Side-chain replacements in a nanobody against a Prevotella protein

The starting design is a 120-residue nanobody modelled against a cyclic nucleotide-binding domain-containing protein from Prevotella, where it lies across a patch of helix, loop and strand. All structures and effects here are computed from predicted complexes, not measured.

The target sequence, which may be one domain of the protein: MLQIYNKLLELPLFLGIDRADLAQIVDKTRFGFLKLEPNQTLVEENQKCQLLYFLMSGQMIAQTHSDNRRYSIIEQFHAPNIIQAEHFFGFSQRYTKTFTARTDCSLLSLDKNEVLRLASQHLIFQLNLLGTLATGSQRGSRILWHNEPTTLREQFVRFVVQRCMRPAGEKTINIRMKDLAAELHAPRLNISSLLNSLQADNLLTLSRGRIVIPALEKLIQE

The starting nanobody: QLQLVESGGGLVQAGGSLRLSCTASGRTSLMGWFRQGPGKEREFVARIFSIFDDIYYADSVKGRFTISRDNAKNTLYLQMNSLKSEDTAVYYCAAPGVEFRLSEGDYDSWGKGTRVTVSS

Predicted starting complex, target first:
Amino acid sequence: MLQIYNKLLELPLFLGIDRADLAQIVDKTRFGFLKLEPNQTLVEENQKCQLLYFLMSGQMIAQTHSDNRRYSIIEQFHAPNIIQAEHFFGFSQRYTKTFTARTDCSLLSLDKNEVLRLASQHLIFQLNLLGTLATGSQRGSRILWHNEPTTLREQFVRFVVQRCMRPAGEKTINIRMKDLAAELHAPRLNISSLLNSLQADNLLTLSRGRIVIPALEKLIQE
Amino acid sequence: QLQLVESGGGLVQAGGSLRLSCTASGRTSLMGWFRQGPGKEREFVARIFSIFDDIYYADSVKGRFTISRDNAKNTLYLQMNSLKSEDTAVYYCAAPGVEFRLSEGDYDSWGKGTRVTVSS
Repeated sequence: MLQIYNKLLELPLFLGIDRADLAQIVDKTRFGFLKLEPNQTLVEENQKCQLLYFLMSGQMIAQTHSDNRRYSIIEQFHAPNIIQAEHFFGFSQRYTKTFTARTDCSLLSLDKNEVLRLASQHLIFQLNLLGTLATGSQRGSRILWHNEPTTLREQFVRFVVQRCMRPAGEKTINIRMKDLAAELHAPRLNISSLLNSLQADNLLTLSRGRIVIPALEKLIQE
Repeated sequence: QLQLVESGGGLVQAGGSLRLSCTASGRTSLMGWFRQGPGKEREFVARIFSIFDDIYYADSVKGRFTISRDNAKNTLYLQMNSLKSEDTAVYYCAAPGVEFRLSEGDYDSWGKGTRVTVSS
């Protein structure tokens, strides 16, 4: 039984690799393997990226702080997945999010030499890596060309979406009302009115310094 | 360095059973049993990859031997049933380092072995 072959084929970067190449990869590649229990931290914001991690099973949360640290956003992160591949290369090779296990998690890791060797020896792996990096670059470059939001609701939705890894799922925003008002360039009273309206529609839940959006995709639609 | 200590070897009659144990000094995700019979090269017996519950046996022992692990105690077991004279060997517990290939070539830590003798 070759359960590891099936697990690798589910992971980003390994998708589409045929069985002959996969057998060679399993035979020759040095992998690290790690289990985490709930509440254990894998990597922290600003930590140097020394290993490329893949989440094989389990659920994690990812937390990002603003540069001035006045607010943060927490997102759910589910297997199968890869931990910030775009930060493994380039000028700044540091994580921008803290990843913490929510459940029992199993992870696989590769050091930089192994990633480079795989990319040099396996065309599909190389194309998947290039595709991952290129897609991230394309997404970032299009932000400047988005239409200006016409309503405060649209401004709020854009604020959240632009700071998230994906535009769906549960998000927790730890922000004070005054700081959100500053970010959206709008009066606090207007922000409060908007948020209370969205809560009344069951699109989010408010508590002191916290906004919980259970399904971001529903907020985007309405 | 990971330390591995085997126990449970001894003399047993053909058709009998024996249970080997191996205690590790630290956590490891993959552990295996190897054996070396008289005048033979060391050969693979069984391995367990605890992260995936992935168990693999050599064809010569499949159906007769059972590998298991107690993660809380960092202890690997080999239950050997229906023993044959060909099973006479020194049995070694082995584990890889932190990063490893899944081939047999990356077992970096080895125990001193425990002798099993199967008499006819």

Residues are numbered sequentially along each chain, without an antibody numbering scheme. The nanobody's F49, I51, F52 and F100 gather around the target's F33, a strand residue, and F100 also makes a backbone-to-backbone hydrogen bond with the target's F31. The nanobody's L102 rests against the target's helix residues I4 and V26. Its R101 lies along the target's K28, T29 and R30, and its D106 forms a salt bridge with that same R30.

The first design carries E99R, and the nanobody is now predicted to bind more readily. The glutamate lies against the target's F31, with its negative charge close to that of the target's D111. Arginine keeps the F31 contact, reaches the target's L110 and forms hydrogen bonds with its S109, including one to the backbone. The gain probably reflects both the relief of repulsion and the new bonds. R99 is carried forward.

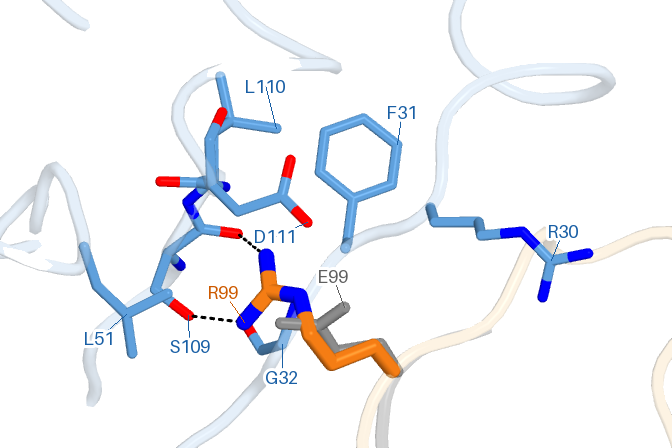
E99R near the target's F31, S109, L110 and D111, with the old side chain in gray, the new one in orange and target residues in blue. Throughout, dashed lines are the polar contacts of just the one model drawn; the description keeps to bonds found in a majority of the models.

Next comes I51V, which roughly matches the best design so far in the prediction. Isoleucine touches the target's strand residues F33 and K35, while valine, one carbon smaller, keeps only F33. The contact with K35 therefore seems to be worth little. I51 stays.

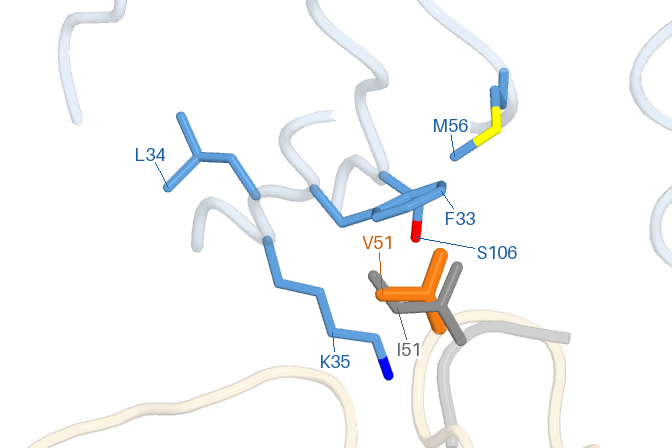
I51V beside the target's F33, L34 and K35.

According to the model, F52I together with R99N probably lowers affinity. The nanobody's F52 spans the target's I4, K7, F33 and M56, of which isoleucine reaches only I4. At position 99, asparagine lies against the target's R30 and F31 and bonds to the backbone of G32, but gives up S109 and L110. The nanobody's I51 picks up the target's S106. Either replacement could be responsible for the drop, and neither is kept.

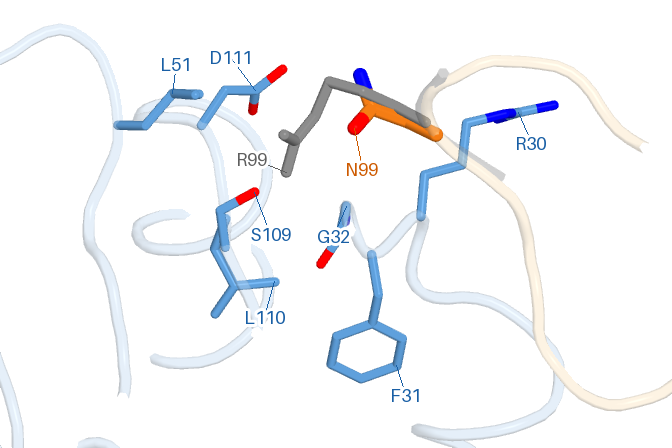
R99N among the target's R30, F31, G32, S109 and L110.

On the next prediction, D106A would make binding weaker. Alanine has no charge to pair with the target's R30 and finds no lasting contact of its own. Other contacts shift too: the nanobody's R27 loses a salt bridge with the target's E37, for example, while its R101 gains a hydrogen bond to the backbone of the target's K28. The missing acid near R30 is the most direct explanation, and D106 stays.

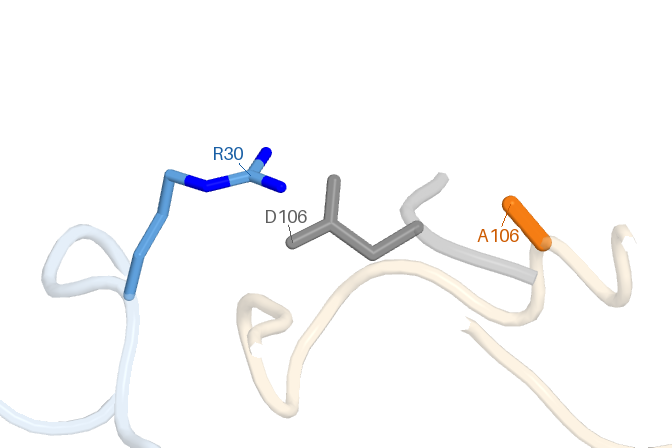
D106A and the target's R30.

With R99L and R101D, the nanobody is expected to bind far less readily. In the best design so far, R99 bonds to the target's S109, and R101 stretches along the target from D27 to R30. The model cannot place the variant reliably, so there are no new contacts to compare. Leucine cannot form side-chain hydrogen bonds and aspartate has much less reach than arginine, but their shares of the loss are unknown. Both arginines remain.

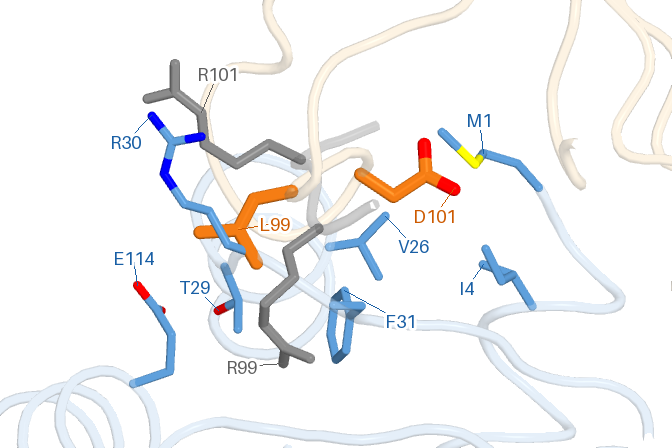
R99L and R101D laid onto the earlier design's pose, near the target's V26, T29, R30 and F31.

The design with R27Q comes out about level with the best design so far. Arginine forms a salt bridge with E37 in a target loop, whereas glutamine makes no consistent contact. That bridge appears to add little, as is common when water competes for both charges. R27 is left in place.

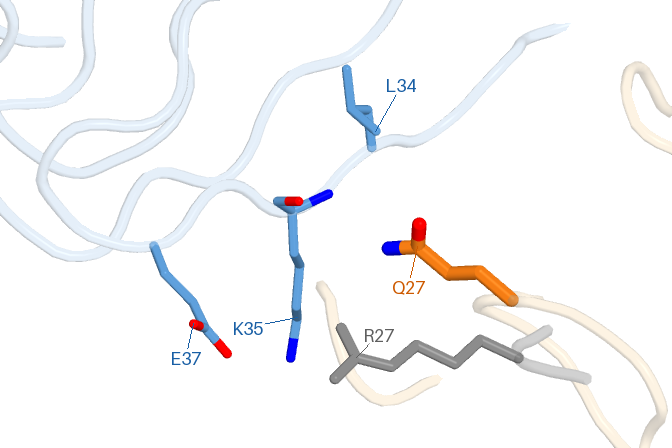
R27Q near the target's L34, K35 and E37.

The model suggests that R101Y lowers affinity. Tyrosine still lies along the target's K28, T29 and R30, but no longer reaches D27. The nanobody's D106 also loses its bridge to the target's R30, while its R99 gains a backbone hydrogen bond there. Removing a positive charge from beside R30 might look helpful, yet arginine's flexible reach toward the acidic D27 may matter more. R101 stays.

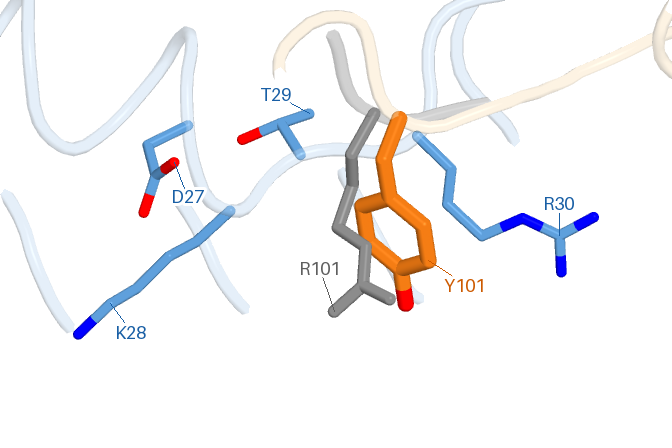
R101Y along the target's D27, K28, T29 and R30.

As computed, F52L with V98E would make binding stronger. Leucine keeps the target's helix residues I4 and K7 and lets go of F33 and M56. The nanobody's position 98 only grazes the target's F31, G32 and F33, whether it holds valine or glutamate. The salt bridges made by the nanobody's R27 and D106 both disappear. These contacts do not explain the gain, and neither replacement can be credited alone. Both join R99 in the best design so far.

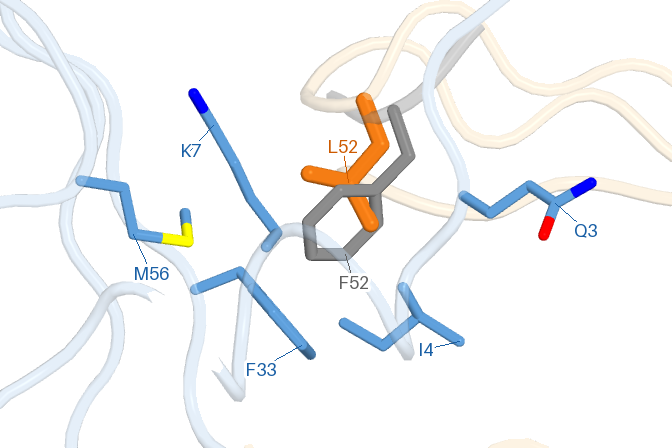
F52L beside the target's I4, K7, F33 and M56.

Given F49I and R99L, the nanobody is predicted to bind less readily. Isoleucine loses the contact that the F49 ring makes with the target's F33. Leucine at 99 sits against the target's F31 and D111, without the bonds to S109 or the contact with L110. New contacts elsewhere, including one between the nanobody's L52 and the target's F33, apparently do not compensate. Both losses are plausible causes, and the pair is set aside.

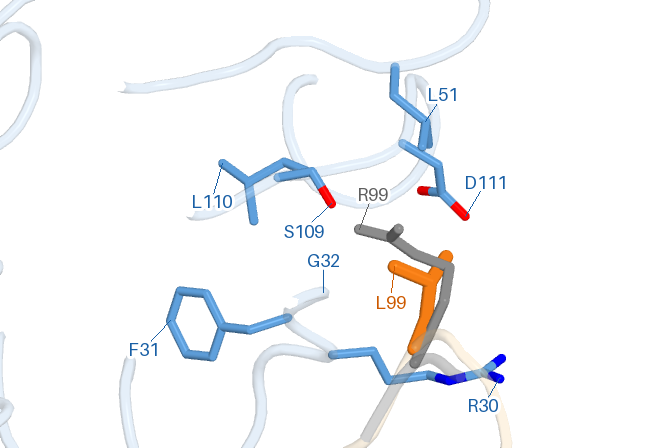
R99L among the target's F31, S109, L110 and D111.

I51V, now in the presence of L52 and E98, ranks about the same as the best design so far. This time valine holds both the target's F33 and K35 and adds a backbone hydrogen bond with its S106. The bridge from the nanobody's D106 to the target's R30 also returns, with no clear benefit. Either branched hydrophobic side chain seems to serve at 51, and isoleucine is retained.

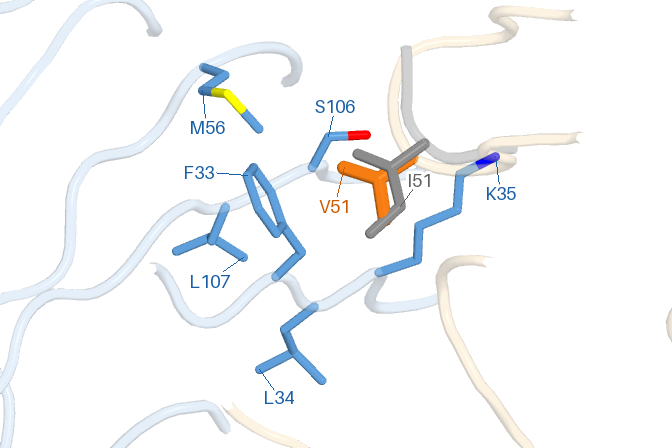
I51V near the target's F33, K35 and S106.

By the model's estimate, F49Q probably reduces affinity. Phenylalanine rests against the target's F33, which the polar glutamine only brushes. The nanobody's R99 also shifts, leaving the target's S109 and L110 for R30 and G32. Since isoleucine at 49 also fails to hold F33, the aromatic ring may both supply that contact and help seat the rest of the interface. F49 stays.

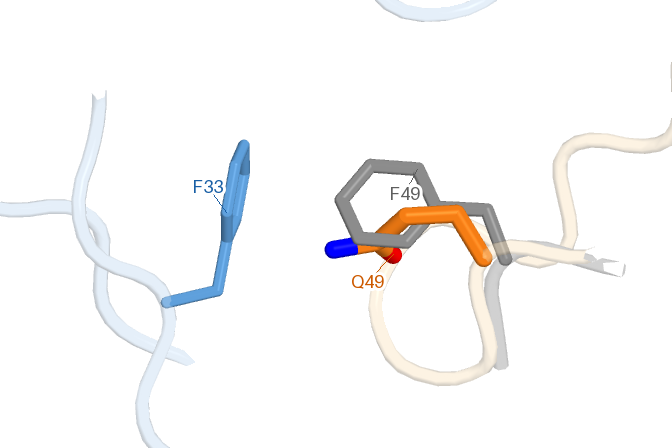
F49Q and the target's F33.

On this prediction, R27T with L102H would make binding much weaker. The nanobody's R27 only skims the target's E37 at this stage, and threonine has no lasting contact. Histidine at 102 keeps the target's I4 and V26 but loses F33, while the nanobody's D54 gains contacts with the target's Q3 and its D106 regains the salt bridge. Because R27Q changes little, suspicion falls on placing a polar ring in a hydrophobic patch, although L102H is not tested alone. Neither replacement is kept.

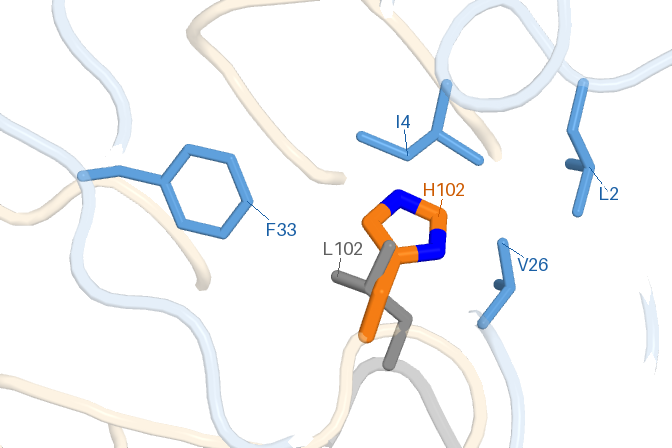
L102H among the target's L2, I4, V26 and F33.

Carrying E104S, the nanobody is expected to bind more readily. Neither glutamate nor serine keeps a contact with the target, but the nanobody's D106 recovers its bridge to the target's R30. That bridge also returns in designs that do not improve, so it cannot explain the result by itself. An indirect effect on the shape or charge of the binding loop is possible. S104 is carried forward.

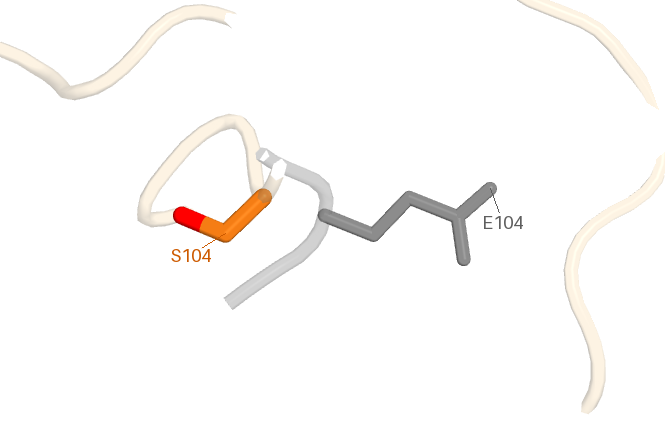
E104S, with no target residue close enough to be drawn.

The D106F design falls far below the best design so far in the prediction. Phenylalanine gives up the salt bridge with the target's R30 and settles against nothing else on the target. Nearby, the nanobody's R101 leaves the target's T29, and its R101 and S103 bond to the target backbone at K28 and D27, respectively. As with alanine, losing the acid appears costly, and a bulky ring may further disturb the loop. D106 stays.

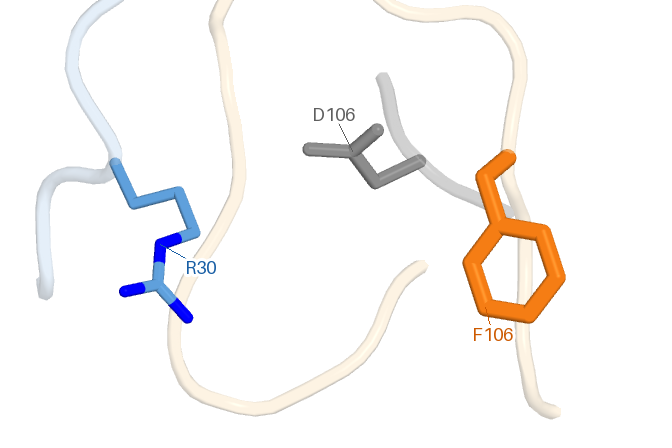
D106F and the target's R30.

According to the model, R27Y with L102F probably leaves affinity about the same. Tyrosine trades the salt bridge with the target's E37 for a glancing contact with K35, and the nanobody's S50 loses its backbone hydrogen bond to that lysine. L102 here touches the target's M1, I4, V26, F31 and F33. Phenylalanine keeps I4 and V26, adds L2 and forms a backbone-to-backbone hydrogen bond with V26. The patch seems able to accept another large hydrophobic residue, though the two effects could be offsetting each other. The pair is not kept.

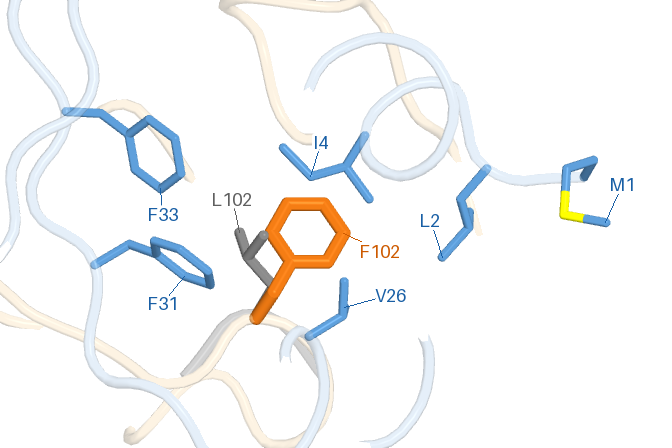
L102F among the target's M1, L2, I4, V26, F31 and F33.

As modelled, L102M would make binding little different. Methionine keeps the target's M1, V26 and F33 but loses I4 and F31, and the nanobody's R101 slips away from the target's D27. This fits a site where hydrophobic character matters more than exact shape. L102 stays.

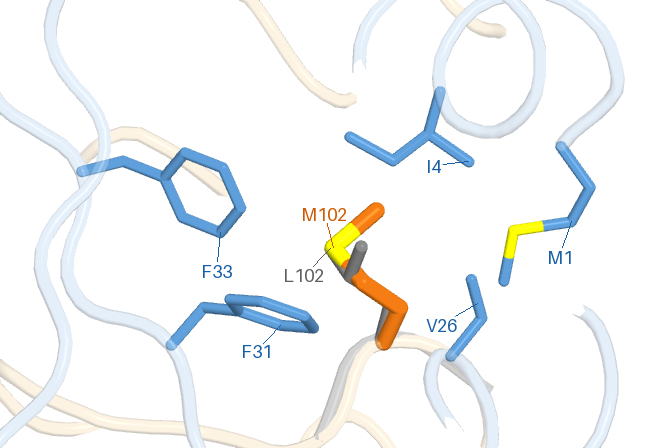
L102M among the target's M1, I4, V26, F31 and F33.

The best design overall carries F52L, V98E, E99R and E104S. It ranks far above the start, and its interface is predicted with moderate confidence.

Its sequence: QLQLVESGGGLVQAGGSLRLSCTASGRTSLMGWFRQGPGKEREFVARIFSILDDIYYADSVKGRFTISRDNAKNTLYLQMNSLKSEDTAVYYCAAPGERFRLSSGDYDSWGKGTRVTVSS

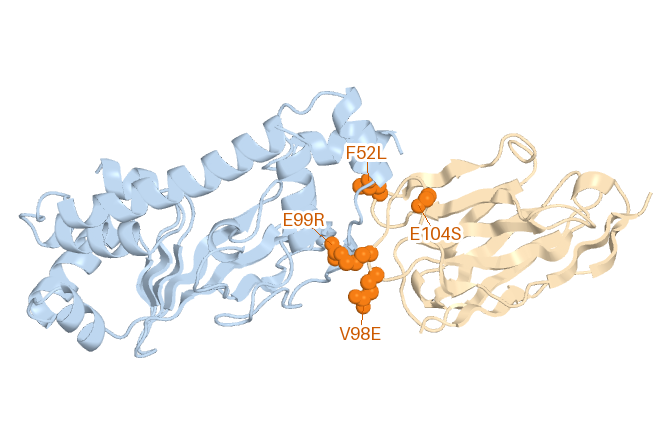
The whole final complex, with the target in pale blue, the nanobody in pale orange and the side chains that differ from the start as orange spheres.

Against this target, the predictions favor a binder that covers the hydrophobic surface around the target's F33, I4 and V26. On the nanobody, that means phenylalanine at 49, isoleucine or valine at 51, and a sizeable hydrophobic residue at 102, such as leucine, methionine or perhaps phenylalanine. The nanobody's F100 contributes a ring and a backbone hydrogen bond, though it is never varied. Around this core, the predictions favor arginine at 99 to reach the target's S109 and L110, arginine at 101 to lie along its D27 to R30, and aspartate at 106 to face its R30.

The nanobody's L52 and E98 are favored as a pair, and S104 on its own, for reasons the contacts leave open, while the salt bridge from its R27 looks dispensable. The predictions argue against an acid at 99 beside the target's D111, glutamine at 49, tyrosine at 101, a nonpolar residue at 106 and, less certainly, histidine at 102.